# Nanobody variants against ribosomal protein bS6

Target, bacterial small ribosomal subunit protein bS6: MFPKNYETVFILTPVLSDAQMKDAVDKFRKVLTDNGAELIHEESMGLRKLAYTIQHKNTGYYQLFEFKAPGTIVEKLNTEYLRDERVIRHLTTALDKHAVEYNERKRKGLVGKKKQQTENAGEAK

Starting nanobody, numbered sequentially along its chain: EVQLVESGGGLVQPGGSLTLSCAASGFAVSKSIMAWYRQAPGKKRELVAGIFHGGIIDYDDSVKGRFTISRDNAKNSVYLQMNSLRAEDTAVYYCARFPTLDDDDLTIVWGQGTLVTVSS

Predicted starting complex, target first:
């Protein structure tokens, strides 16, 4: 059976120390690698800067993994997410050829001339 | 509908103790992540202690060993026992409810806060 490309995103509760947040991310990375995943990309996104200073209703720590793995990974990930009280949302999506190509182009800066990230408004703090 | 009401704040001498209470309505504390936060004048609101729906407890290092979070599911309440109080513990203390994976709404609910003053 040939592996497929996937993207998994999960949100951790903001009621976590930095150490616990790192532990959770490391746990799910290990779930992937222990179950035959080849990690392609990972990205952490926190809304801490904006969420704490404005009255934000949906805050948390977002983590993304893009990987290639056998399809049995989806059930395993779902089981591990449901068992972990730190996870408040998750979604795993199969990526088709076009999505994979788009993601690679985006990472290489080949997606149009739009600035996808404004330079961090220079919050040189 | 969903409400958190803190009580138990007050003036206390250094080394003293207080018990803060948080009465919840409109949801079950047993099915939520509950936390105490505090905000001192001129500072950001910061985590003090959290208790997860499955019973896992986490404390900020500054209060570990002195504060104890607990809950009473029958009374739908969460408590913070604060011992060995110090001047730096002076703050407004907030009870907060955080959503879990089982919640459709990810809204964080905050109480109005209760003032704790530790004066020396």
């Amino acid at each position: 059976m040939f592996p497929k490309n996937y993207e998994t995103v999960f949100i951790l509760t903001p009621v976590l120390s930095d150490a616990q947040m790192k532990d959770a991310v490391d746990k799910f990375r290990k779930v992937l690698t222990d179950n035959g995943a080849e990690l392609i990309h990972e990205e952490s996104m926190g809304l801490r800067k904006l969420a704490y200073t404005i009255q934000h209703k949906n805050t948390g720590y977002y983590q993304l993994f893009e990987f290639k793995a056998p399809g049995t990974i989806v059930e395993k990930l779902n089981t591990e997410y449901l068992r972990d009280e730190r996870v408040i949302r998750h979604l795993t999506t199969a990526l088709d050829k076009h999505a994979v190509e788009y993601n690679e182009r985006k990472r290489k800066g080949l997606v149009g001339k739009k600035k996808q990230q404004t330079e961090n408004a220079g919050e040189a703090k | 509908e969903v409400q958190l009401v803190e009580s138990g704040g007050g003036l206390v001498q250094p080394g003293g103790s207080l018990t803060l209470s948080c009465a919840a309505s409109g949801f079950a504390v047993s099915k939520s992540i509950m936390a105490w936060y505090r905000q001192a004048p001129g500072k950001k609101r910061e985590l003090v202690a959290g208790i997860f729906h499955g019973g896992i407890i986490d404390y900020d290092d500054s209060v570990k060993g002195r504060f104890t979070i607990s809950r009473d599911n029958a009374k739908n309440s969460v408590y913070l026992q604060m011992n060995s109080l110090r001047a730096e513990d002076t703050a407004v203390y907030y009870c907060a409810r955080f959503p879990t994976l089982d919640d459709d709404d990810l809204t964080i609910v905050w109480g109005q806060g209760t003032l704790v003053t530790v004066s020396s």

All structures and binding outcomes here were computed, and none was checked by experiment.

## p.Asp104Gly + p.Leu106Tyr

In the binder's CDR3, Asp104 made a backbone hydrogen bond to target Arg89, and Leu106 packed against it. With both mutations, the predicted grip was worse than that of the reference, meaning the best design so far, here the starting one. No reliable pose emerged, and neither mutation could be blamed alone.

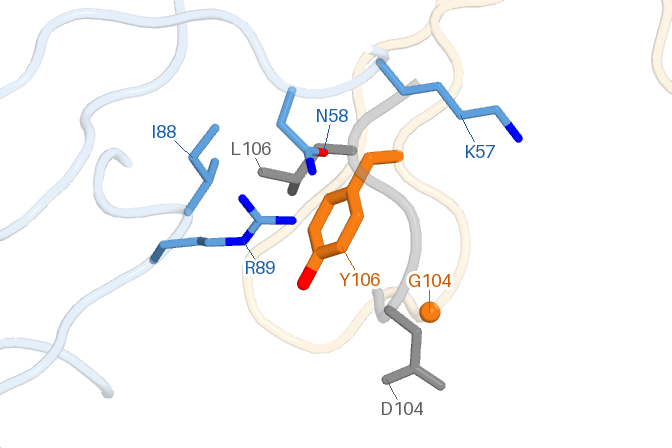
p.Asp104Gly + p.Leu106Tyr, old side chains gray and new orange, with target Lys57, Asn58, Ile88 and Arg89 in blue. These views use one predicted model apiece and draw its polar contacts as dashes; a bond that most other predictions lack is treated as absent in the text.

## p.Phe52Ile

Phe52 in CDR2 lay against target Thr13, Glu85 and Arg86. Isoleucine was a predicted regression from the reference. Its placement was uncertain, but a smaller, branched side chain may not cover the same surface.

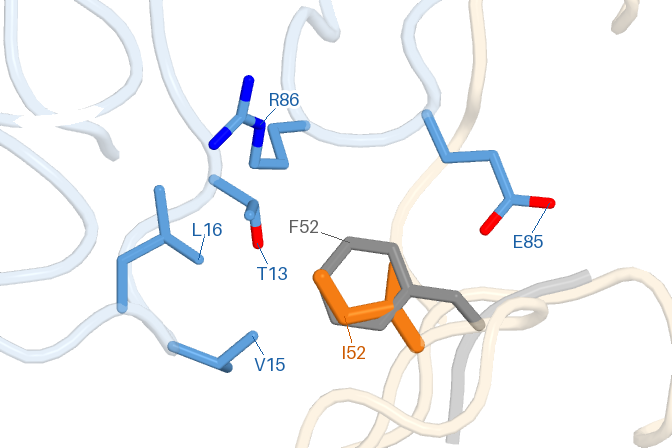
p.Phe52Ile with target Thr13, Glu85 and Arg86.

## p.Leu106Trp

Leu106 in CDR3 rested on target Arg89. The tryptophan variant was expected to bind less strongly. The complex could not be modelled confidently; the indole may have been too bulky.

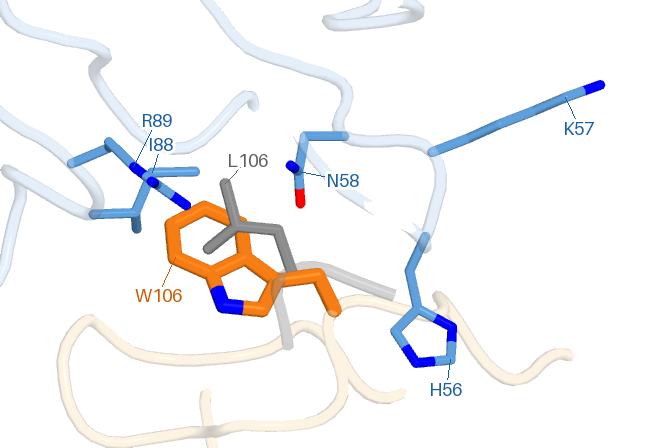
p.Leu106Trp with target Lys57, Asn58 and Arg89.

## p.Phe52Asn

A small amide replaced the CDR2 ring that touched target Thr13, Glu85 and Arg86. This form performed worse than the reference in prediction. No dependable pose resulted, though lost aromatic packing was a plausible cause.

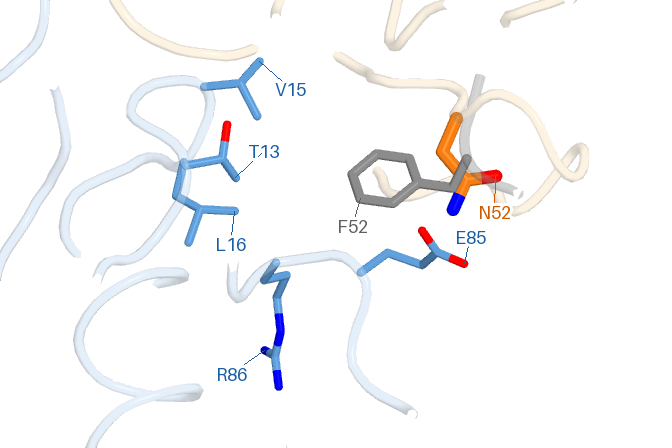
p.Phe52Asn with target Thr13, Glu85 and Arg86.

## p.Leu101Lys

Leu101 in CDR3 touched target Leu82, Val87 and Ile88 and made a backbone hydrogen bond to Arg89. The modelled complex with lysine was likely tighter, and this variant became the reference.

Lys101 kept the contacts with target Leu82, Ile88 and Arg89 and hydrogen-bonded to the backbones of Asp84 and Val87. Its hydrocarbon stem probably stood in for leucine while its amine satisfied backbone carbonyls. Elsewhere, binder Phe52 reached target Leu16, binder Asp58 bonded to target Ser17, and binder Asp104 lost its bond to Arg89.

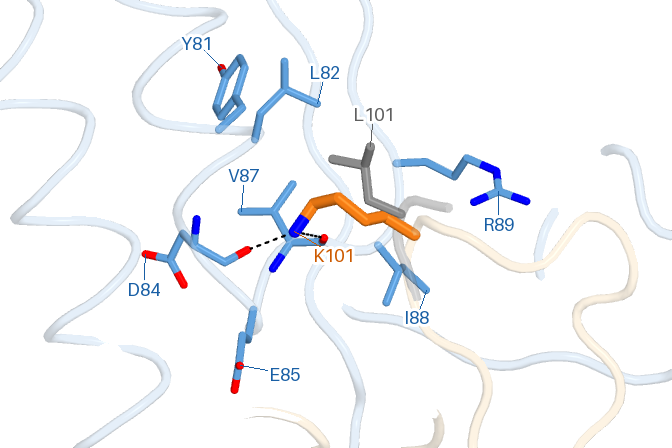
p.Leu101Lys with target Leu82, Asp84, Val87, Ile88 and Arg89.

## p.His53Pro

His53 in CDR2 leaned on target Glu85. Proline was a computed improvement and was carried forward. It touched the same residue, so contacts did not explain the gain; its ring may have held the loop in a favorable shape.

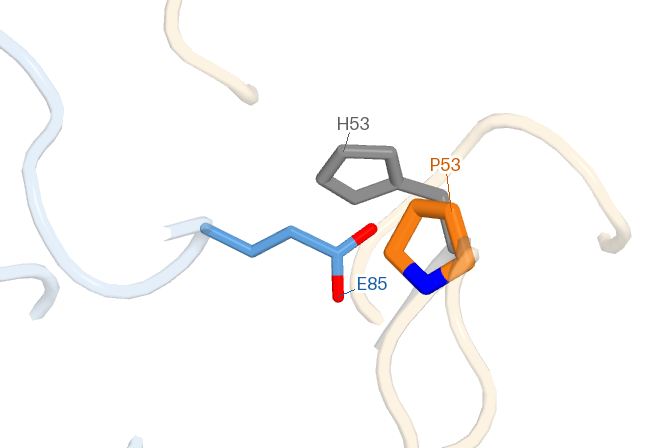
p.His53Pro with target Glu85.

## p.Thr107Asn

Thr107 in CDR3 had no lasting target contact. Asparagine was predicted to leave the nanobody just as able to bind, and the reference stood. It formed no steady contact either, which probably made the exchange neutral.

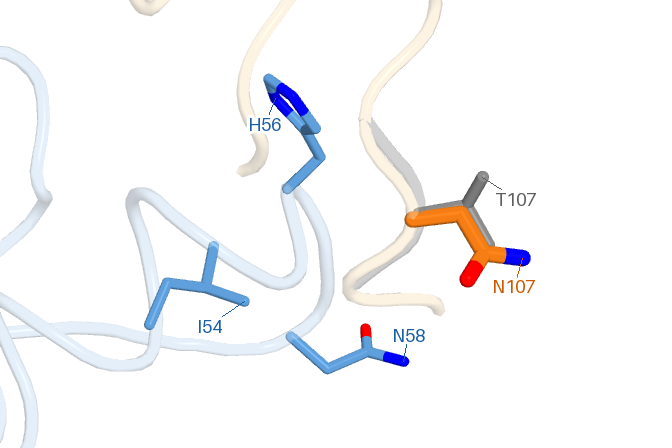
p.Thr107Asn with target Ile54, His56 and Asn58.

## p.Phe98Leu

Phe98 in CDR3 covered target Pro14 and Val15. With leucine, the modelled grip was far worse. Leu98 still touched both, but binder Ala35 lost its packing against target Val15, as did binder Asp58 against target Ser17. The larger ring may have been needed to seat this target loop.

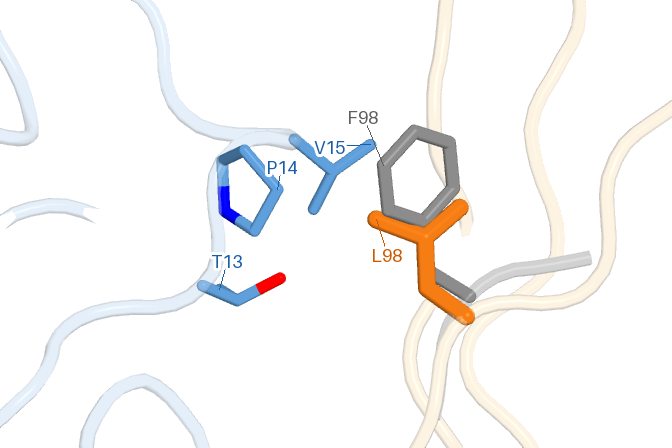
p.Phe98Leu with target Thr13, Pro14 and Val15.

## p.Asp104Tyr

Asp104 in CDR3 now only grazed target Arg89. Tyrosine brought no predicted change and was not kept. Its contact was equally marginal, suggesting that the negative charge had contributed little.

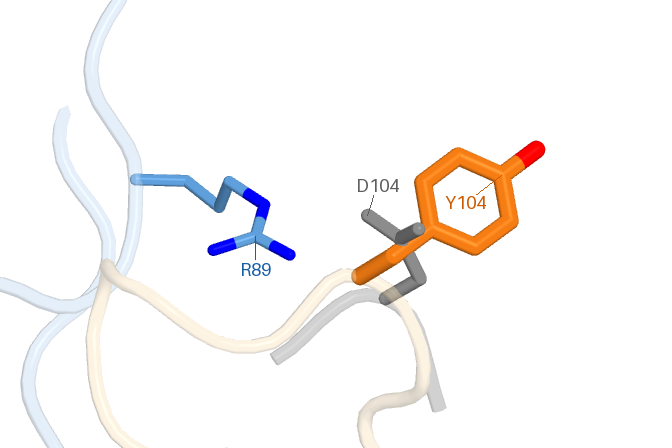
p.Asp104Tyr with target Arg89.

## p.Pro53Leu

Pro53 in CDR2 sat against target Glu85. The leucine variant was expected to bind far less strongly. Leu53 traded that packing for a backbone hydrogen bond to Glu85. As histidine had also trailed proline, lost backbone restraint was a reasonable explanation.

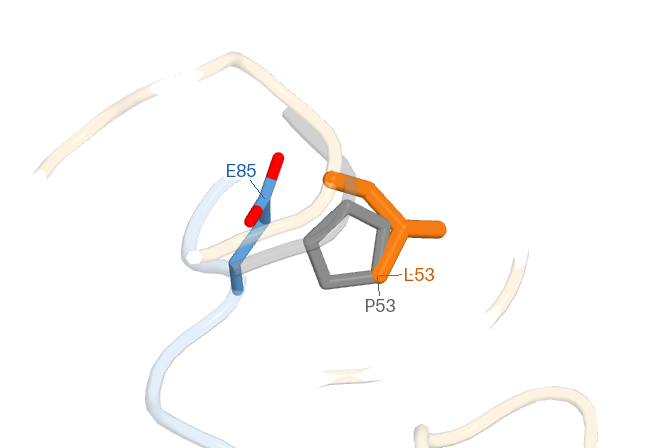
p.Pro53Leu with target Glu85.

## p.Phe52Glu

In the reference, Phe52 of CDR2 contacted target Thr13, Leu16, Glu85 and Arg86. The glutamate form performed far worse in prediction. It had no trustworthy pose; besides removing the ring, it may have put a repelling charge beside target Glu85.

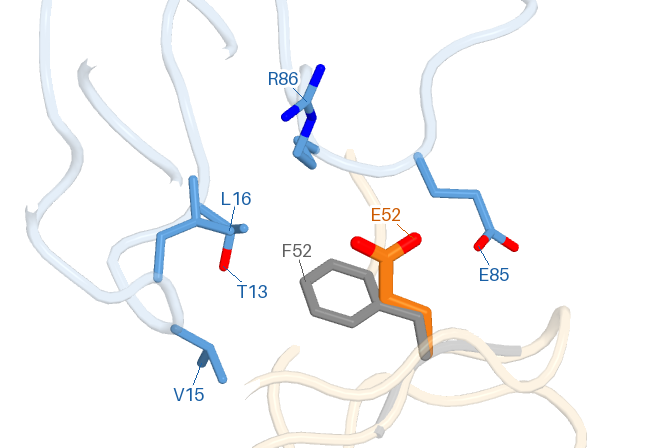
p.Phe52Glu laid onto the reference pose, with target Thr13, Leu16, Glu85 and Arg86.

## p.Thr107Gln

Glutamine replaced CDR3 Thr107, which lacked a steady partner on the target. The computed complex was likely no different in strength, so threonine stayed. Gln107 packed against target His56 and made a backbone hydrogen bond to it, apparently without net benefit.

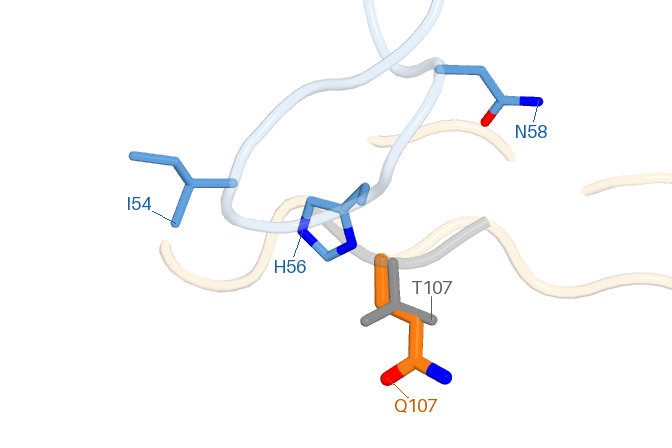
p.Thr107Gln with target Ile54, His56 and Asn58.

## p.Leu106Val

Leu106 in CDR3 now touched target Ile54 and Arg89. Valine was predicted to leave binding about the same and was not adopted. It met target Lys57 instead. The position seemed to tolerate a smaller aliphatic group more readily than a large aromatic one.

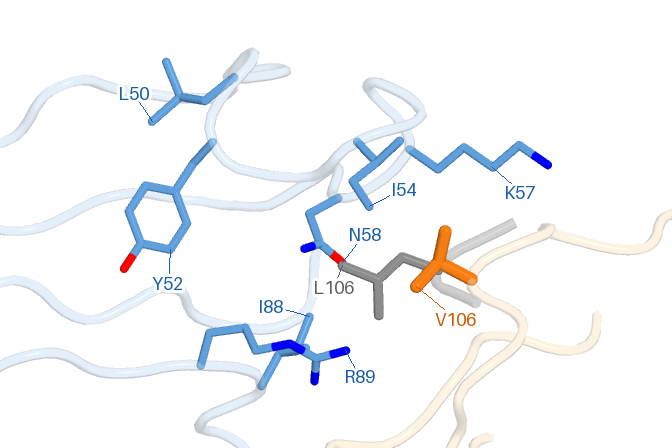
p.Leu106Val with target Ile54, Lys57 and Arg89.

## p.Gly55Arg

Gly55 in CDR2 scarcely reached target Glu85. With arginine, the predicted grip was about the same, and the reference held. Arg55 also just brushed Glu85, forming no salt bridge. Binder Ile56 gained packing against target Glu85 and Arg86 while binder Pro53 lost its own against Glu85, shifts that may have cancelled out.

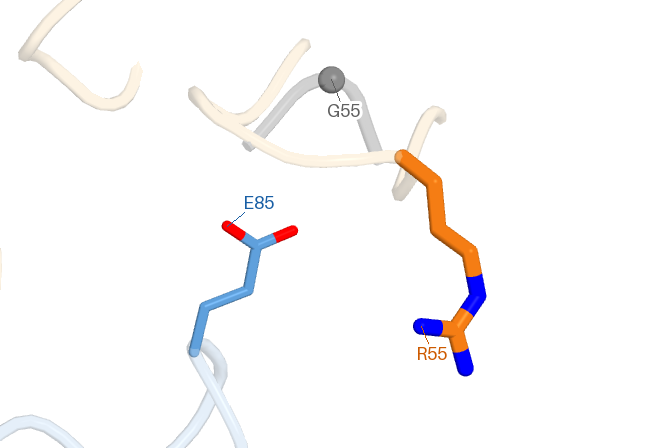
p.Gly55Arg with target Glu85.

## p.Gly54Lys + p.Asp58Thr

In CDR2, Gly54 made a backbone hydrogen bond to target Glu85. Binder Asp58 bonded to the backbone and side chain of target Ser17 and packed against Ser17 and Gln20. The pair was a predicted improvement and became the reference.

Lys54 kept the backbone bond and added packing against Glu85, whose charge it could complement. Thr58 hydrogen-bonded to target Gln20 and the Val15 backbone and lay against Leu16, Ser17 and Gln20; its hydroxyl and methyl groups may have suited this partly polar patch. Binder Ile56 gained contact with target Arg86, binder Ile57 made a backbone bond to target Gln20, and framework Leu47 lost contact with target Leu16. Neither mutation was tried alone, so the credit could not be divided.

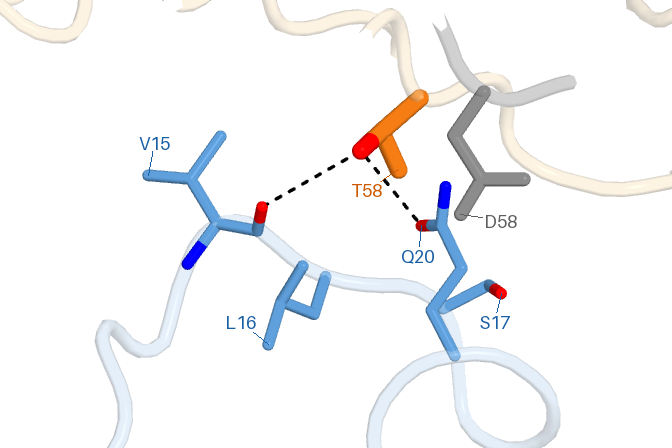
p.Asp58Thr with target Val15, Leu16, Ser17 and Gln20.

## p.Ile56Trp + p.Thr100Gln

Ile56 in CDR2 packed against target Glu85 and Arg86, while Thr100 in CDR3 skimmed target Ile88 and Arg89. The variant was predicted to be less able to bind and was set aside.

Gln100 remained peripheral, and Trp56 lay against target Leu16 and Arg86. Framework Leu47 regained Leu16, but binder Phe52 and Thr58 both lost it, and Thr58 lost its bond to the target Val15 backbone. The indole may have displaced its neighbors, although its effect was not isolated.

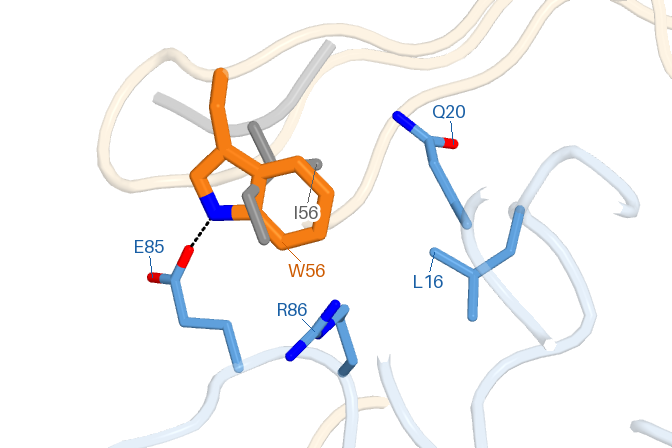
p.Ile56Trp with target Leu16, Gln20, Glu85 and Arg86.

## p.His53Pro + p.Gly54Lys + p.Asp58Thr + p.Leu101Lys

The best design overall carried these mutations. Its interface was modelled with confidence, and its predicted binding was far better than the starting nanobody's.

Final sequence: EVQLVESGGGLVQPGGSLTLSCAASGFAVSKSIMAWYRQAPGKKRELVAGIFPKGIITYDDSVKGRFTISRDNAKNSVYLQMNSLRAEDTAVYYCARFPTKDDDDLTIVWGQGTLVTVSS

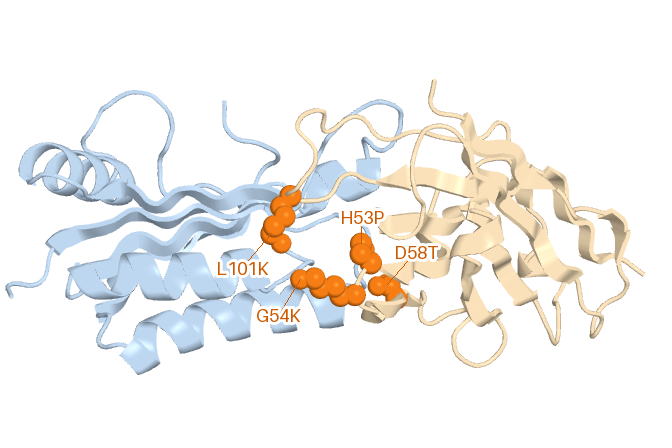
The final complex, target pale blue and binder pale orange, with side chains that differ from the start as orange spheres.

The predictions favored a hydrophobic seat for the target's Thr13 to Leu16 loop, built from binder Ile33, Ala35, Leu47 and the phenylalanines at 52 and 98. In CDR2 they preferred a rigid proline at 53 and, as a pair, lysine at 54 beside target Glu85 and threonine at 58 beside Val15 to Gln20. In CDR3 they favored lysine at 101, able both to pack and to hydrogen-bond with the target's Asp84 and Val87 backbone. Binder Asp103 and Leu106 added contacts with target Arg89.

The predictions argued against replacing binder Phe52, Pro53 or Phe98, against tryptophan at 106, and against the combinations p.Asp104Gly + p.Leu106Tyr and p.Ile56Trp + p.Thr100Gln. Binder positions 55, 104 and 107 tolerated the single mutations tried but offered no predicted gain.